# A helical minibinder against NifX

NifX is a nitrogen fixation protein, here from Kyrpidia spormannii. The site studied on it combined a short helix, an exposed strand edge and a largely hydrophobic patch flanked by a proline-rich loop.

Target sequence, possibly one domain of the protein: MKVAFATEDGVTVNCHFGHAQSFDIYEIGTEGSRFLERRMIEDGEEEVQRIDGRIEAIRDCAILYVNAIGAAAAARVTRARIHPVKVREGEPLVSILADMHRVLTHNPPPWLRKILMSEAGAANSSGP

Starting minibinder, 88 residues: MVEEIKEKILEFYREVEKKFGKDIDKAAAYFFELYQEGKLPFQKDMLNVSPEEAEKVIEELEEIVDDPIFIDRIKRMFFMAFIKKARQ

The binder's helix 2 lay along target residues A71 to R79, its helix 4 met the loop around target P110, and its helix 5 ran from target R81 to the patch at M100 and V103. Nothing was assayed, and every structure and effect on binding is a model's prediction. A script chose the replacements, building each mutant from the current lead, the best design up to that point.

## The hydrophobic patch and the short helix

The first mutant was P68H+I83L. Binder P68 had grazed target R81, and binder I83 had rested against target D99, M100 and V103. The pair seemed, in the prediction, unfavorable to binding. Both new side chains kept the old partners, although binder Y35 lost its hydrogen bond to target H83. These contacts did not clearly explain the setback, and the starting design remained the lead.

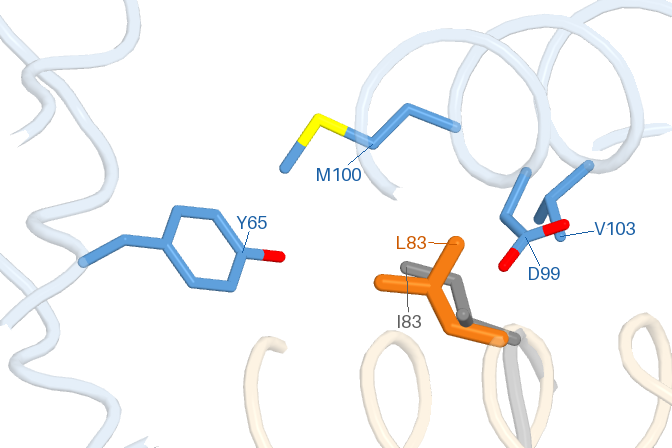
I83L beside target Y65, D99, M100 and V103, with the old side chain gray, the new one orange and target residues blue. Each close-up shows one of several predicted models, with close polar atoms joined by dashes; only those that persist from model to model count as bonds in the text.

D25Y replaced a helix 2 aspartate that formed a salt bridge with target R79. This replacement improved predicted affinity and was carried forward. The tyrosine lay against target A75, R76 and R79, probably because a broad ring can cover both an alanine and the aliphatic stems of arginines. Binder P51 also reached target N107. The Y35 hydrogen bond disappeared here too, so its loss was not necessarily costly.

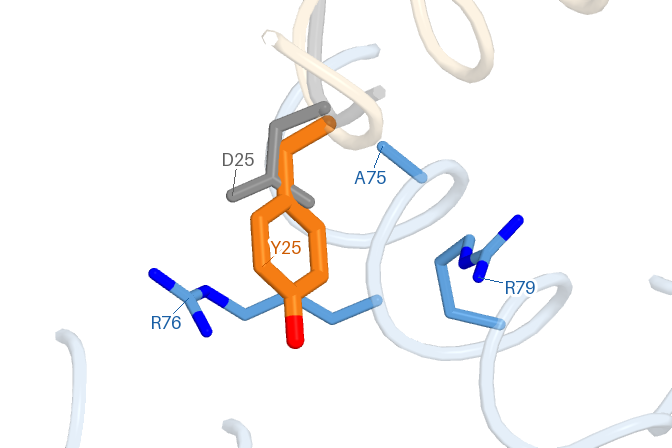
D25Y with target A75, R76 and R79.

In E55I+I83R, binder E55 had touched target P110, and binder I83 had sat on target M100 and V103. The model estimated that the pair greatly diminished binding. It could not place this mutant reliably, so no new contacts could be read. Burying arginine's charge in a hydrophobic patch was a plausible cause, but E55I may have contributed.

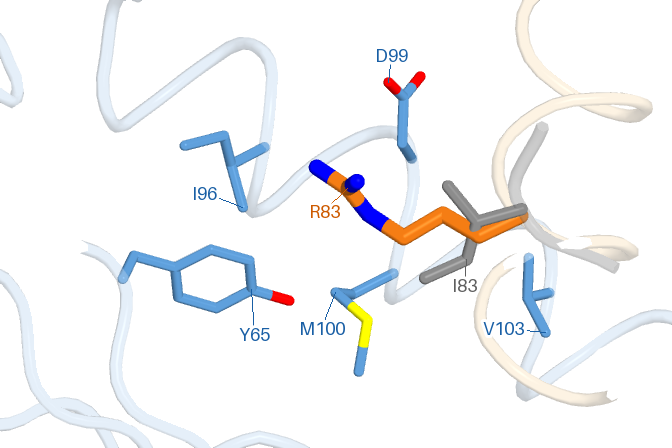
I83R with target Y65, I96, D99, M100 and V103.

A28V enlarged a binder alanine that nestled against target A75 and R79. Applied to the current lead, it yielded a much looser predicted binder. The valine touched target A75 and T78. Despite some new contacts elsewhere, binder Y35 left target H83, binder I69 left target R79, and binder D72 lost its salt bridge to target R81. The scattered changes suggested that the binder had shifted in its seat.

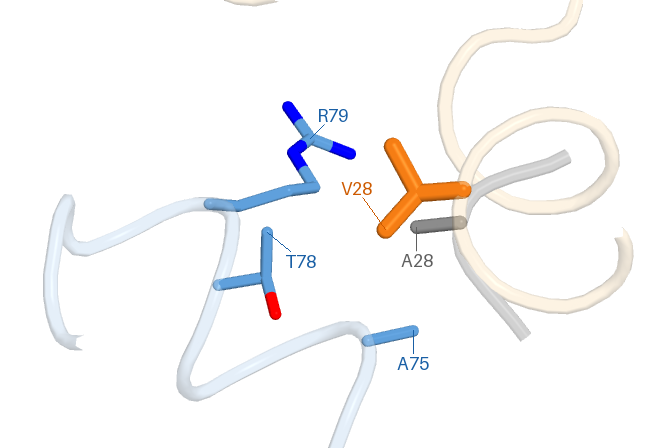
A28V with target A75, T78 and R79.

## The strand edge and its neighboring helix

V2T+R76M joined binder V2, which had no lasting contact with the target, and binder R76, which touched target A62 and H83 and hydrogen-bonded to the A62 backbone. The pair was a predicted gain for binding and entered the lead. The methionine lay against target I63 and H83, while T2 stayed clear. A flexible nonpolar chain probably suited this strand surface better than a charged one, though neither replacement was tested alone.

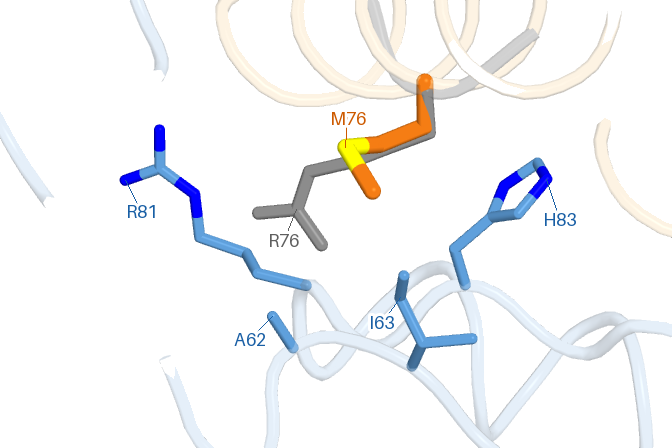
R76M with target A62, I63, R81 and H83.

The A28I+R87K mutant altered the binder alanine beside target A75 and R79, and a binder arginine that formed salt bridges with target E91 and D99. It was predicted to be neither stronger nor weaker than the current lead, which stood. Binder I28 touched target A75, T78 and R79, and binder K87 kept only the D99 bridge. Since isoleucine is larger than valine, bulk alone could not explain the A28V result. Retaining the R79 contact may have mattered, but the lead had also changed in between.

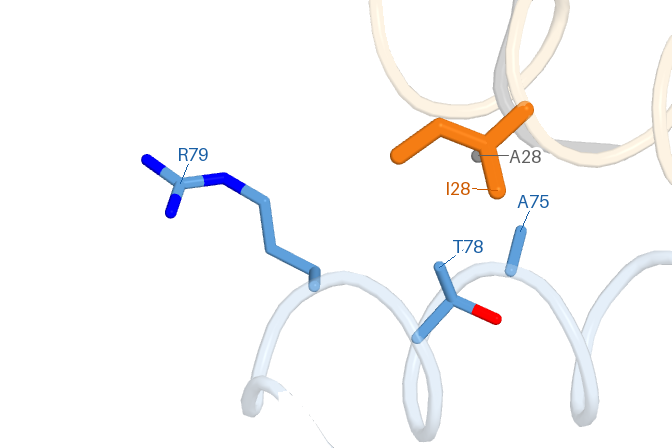
A28I with target A75, T78 and R79.

## The acidic rim and outlying contacts

E33Y+R87E replaced binder E33, which leaned on target A71, and the binder arginine paired with target E91 and D99. It appeared from the model that this combination was unfavorable to binding. The tyrosine found no regular partner, and the glutamate put a negative charge near target D99. Repulsion was a likely factor, although the lost A71 contact could have shared the blame.

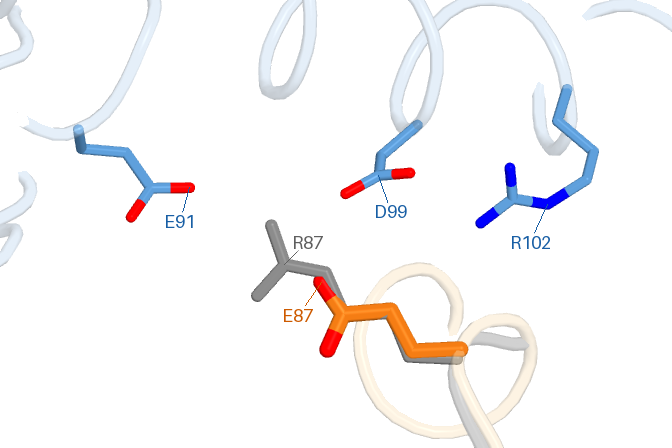
R87E with target E91, D99 and R102.

P68D+R87S changed the binder proline at the fringe of target R81 and again removed the arginine's salt bridges. Predicted affinity was left essentially as it was, and the mutant was not kept. Binder D68 formed a salt bridge with target R81, whereas binder S87 only skimmed target D99 and R102. Either the new ion pair offset the lost ones, or these charges counted for little.

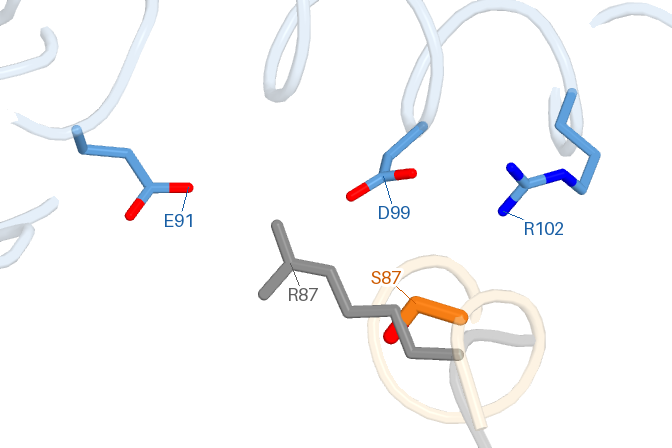
R87S with target E91, D99 and R102.

Y25D took away the binder ring covering target A75, R76 and R79. The model estimated that this reversion diminished binding. The aspartate regained its salt bridge with target R79, and binder I69 reached target T78, but binder A54 left target W111. In both directions, then, the predictions preferred tyrosine, suggesting that covering this surface was worth more than an ion pair. Binder Y25 stayed.

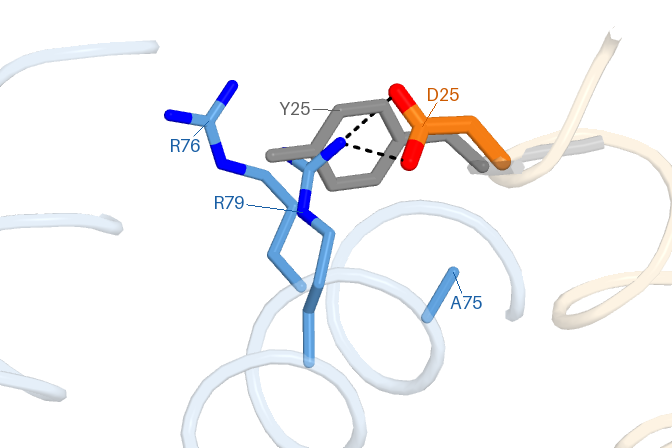
Y25D with target A75, R76 and R79.

R87K was then made alone, shortening the binder side chain that bridged target E91 and D99. It yielded a binder predicted to be equivalent to the current lead and was not adopted. The lysine held D99 but not E91, and binder F82 slipped off target V103, as in several other mutants at position 87. Both lost contacts were apparently dispensable.

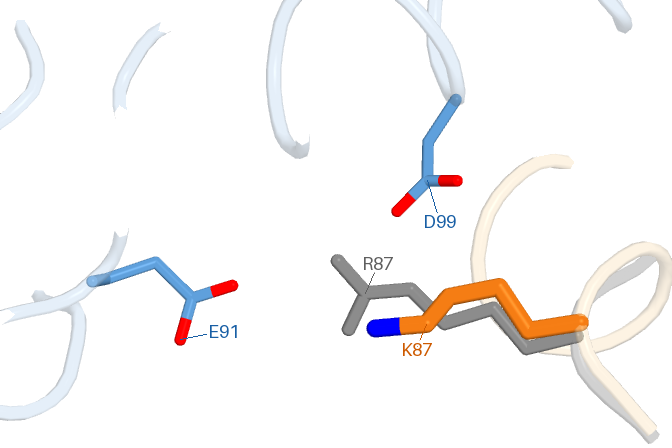
R87K with target E91 and D99.

F78Y+R87K combined that change at the acidic rim with a replacement of binder F78, which rested on target W111. The pair was computed to be binding-neutral, leaving the lead in place. The tyrosine kept the W111 contact and the lysine again paired with target D99. The aromatic ring presumably did the work, with the added hydroxyl making little difference.

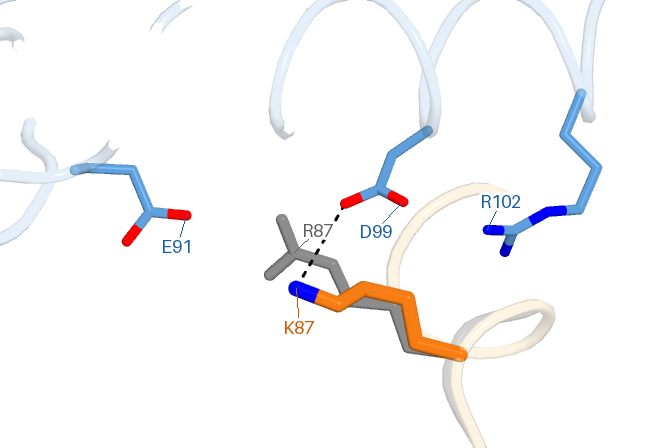
R87K, in the F78Y+R87K mutant, with target E91, D99 and R102.

The A86G+R87Q mutant changed binder A86, in slight contact with target V103, along with the arginine bridging target E91 and D99. In the model it bound about as strongly as the current lead, and it was set aside. The glycine brushed target R102, and the glutamine hydrogen-bonded to target D99. A neutral donor thus seemed an adequate substitute for a positive charge here.

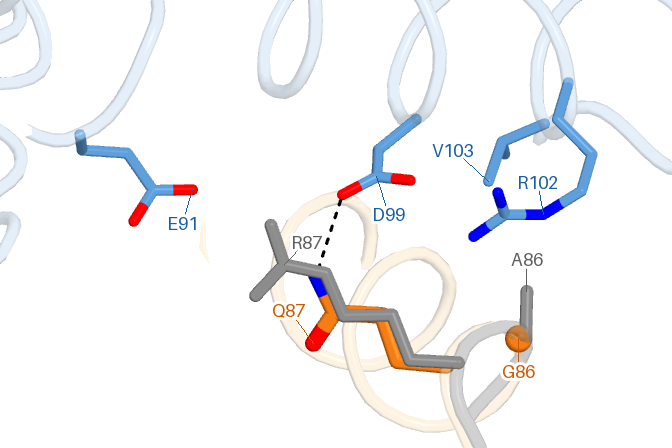
A86G+R87Q with target E91, D99, R102 and V103.

## The H83 surface and the proline-rich loop

R73E+R87K reversed the charge of binder R73, which lay against target T78, and again exchanged the arginine facing target E91 and D99. The pair seemed favorable to predicted binding, and both replacements entered the lead. Binder E73 kept the T78 contact and gained a hydrogen bond to target H83, binder K87 paired with target D99, and binder I69 reached T78. Because R87K alone had been neutral, R73E was the probable source of the gain. An acid may also have suited the nearby target arginines R79 and R81.

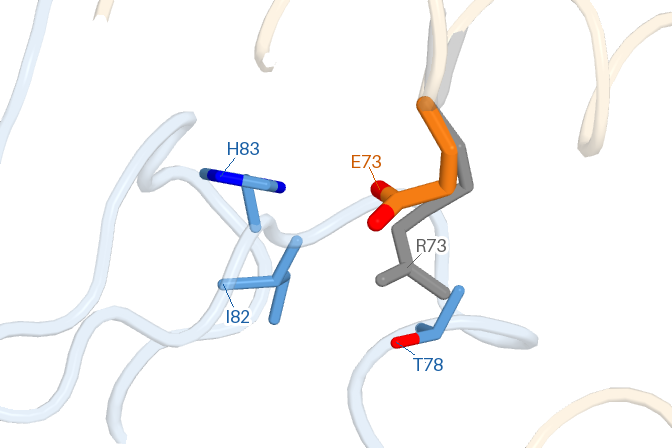
R73E with target T78, I82 and H83.

F32M+I83G replaced binder F32, set among target I69, A74, P84 and K86, and binder I83, on target D99, M100 and V103. Predicted affinity was severely weakened. The methionine touched target A74, T78 and P84 but missed I69 and K86, while the glycine scarcely reached D99 and V103. Both changes thinned the nonpolar packing, and glycine can destabilize a helix, so their shares could not be separated.

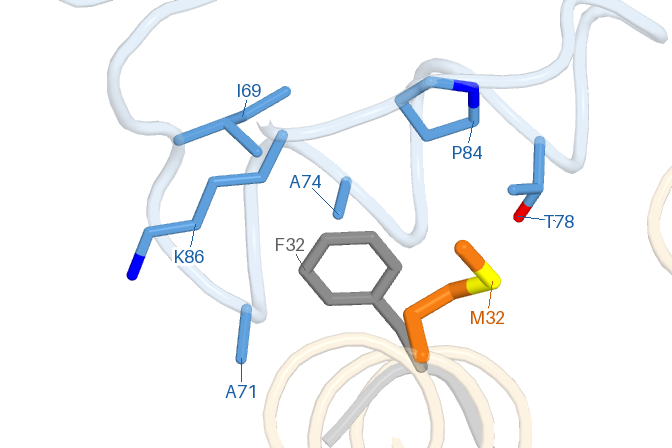
F32M with target I69, A71, A74, T78, P84 and K86.

In P51M+I69D, binder P51 had met target N107 and P110, and binder I69 had lain across target T78, R79 and R81. The model estimated a large drop in binding. The methionine contacted target N107, P108 and P109, and the aspartate formed salt bridges with R79 and R81 but left T78. As at binder position 25, ion pairs may have been a poor exchange for nonpolar cover, though P51M could also have been responsible.

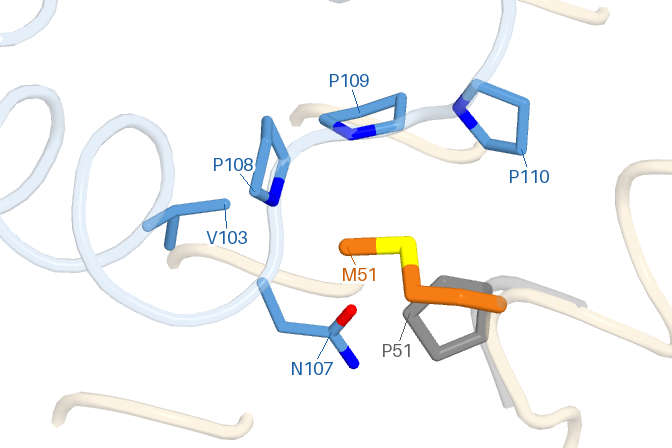
P51M with target V103, N107, P108, P109 and P110.

M76V shortened the binder methionine spanning target I63 and H83. It yielded a looser binder in the prediction, and the methionine was retained. The valine touched only H83, and binder M80 lost its own contact with that histidine. Neither valine nor the original arginine had engaged I63, so nonpolar reach to that residue probably underlay methionine's advantage.

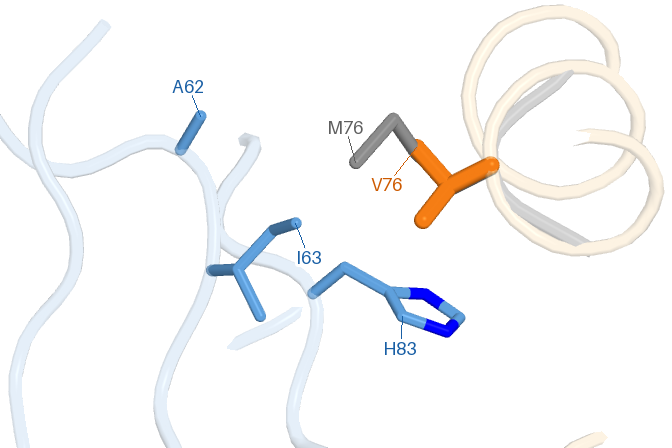
M76V with target A62, I63 and H83.

I24L+M80L altered binder I24, against target R79, and binder M80, against target I63, H83 and V85. The pair was a predicted loss for binding. Binder L24 kept its partner, but binder L80 retained only V85, and a new salt bridge from binder D67 to target R79 did not compensate. Leucine's shorter, branched chain at position 80 was the likelier cause, although it was not tested separately.

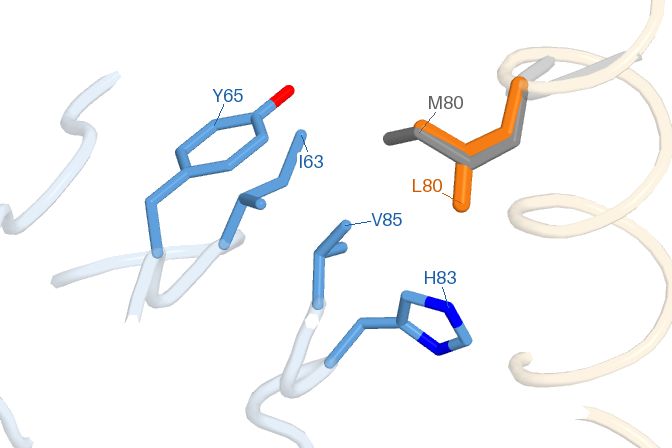
M80L with target I63, Y65, H83 and V85.

The P51G mutant removed the binder proline touching target N107 and P110. Toward the target it was predicted to be neither stronger nor weaker, so the proline stayed. The glycine made no persistent contact, implying that this part of the loop contributed little. That pointed toward I69D in the earlier P51M+I69D mutant, without excluding harm from a bulky methionine.

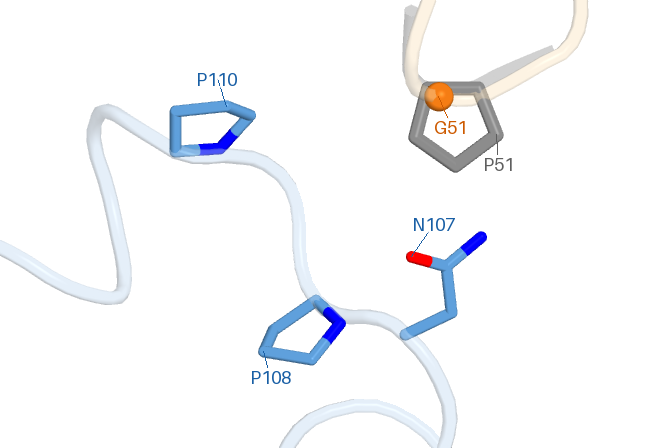
P51G with target N107, P108 and P110.

## The interface as a whole

The best design carried V2T+D25Y+R73E+R76M+R87K. It was predicted to bind far better than the starting design, with a confidently modelled interface.

Final sequence: MTEEIKEKILEFYREVEKKFGKDIYKAAAYFFELYQEGKLPFQKDMLNVSPEEAEKVIEELEEIVDDPIFIDEIKMMFFMAFIKKAKQ

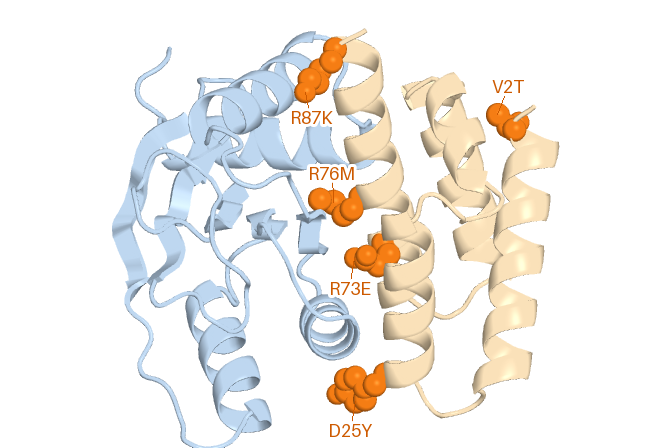
The final complex, with the target pale blue, the binder pale orange and side chains that differ from the start as orange spheres.

The predictions favored a continuous nonpolar face on binder helix 5, with long, flexible methionines at 76 and 80 covering target I63 and H83, and isoleucine at 83 on target M100 and V103. Binder F79 sat among target M1, I63, M100, V103, L104, P109 and L112, but was never varied, so its importance was inferred from contacts alone.

Along the target's short helix, the predictions favored tyrosine at binder position 25 and supported keeping F32 and I69, though those two were changed only in pairs. Glutamate at binder position 73 offered a useful hydrogen bond to target H83. Binder positions 51, 78 and 87 were more forgiving, accepting glycine, tyrosine and several polar residues, respectively.

The predictions argued against valine at binder positions 28 and 76 and, less certainly, against charge or glycine at 83 and an acid facing target D99. Above all, they disfavored giving up close nonpolar packing for salt bridges with the target's arginines.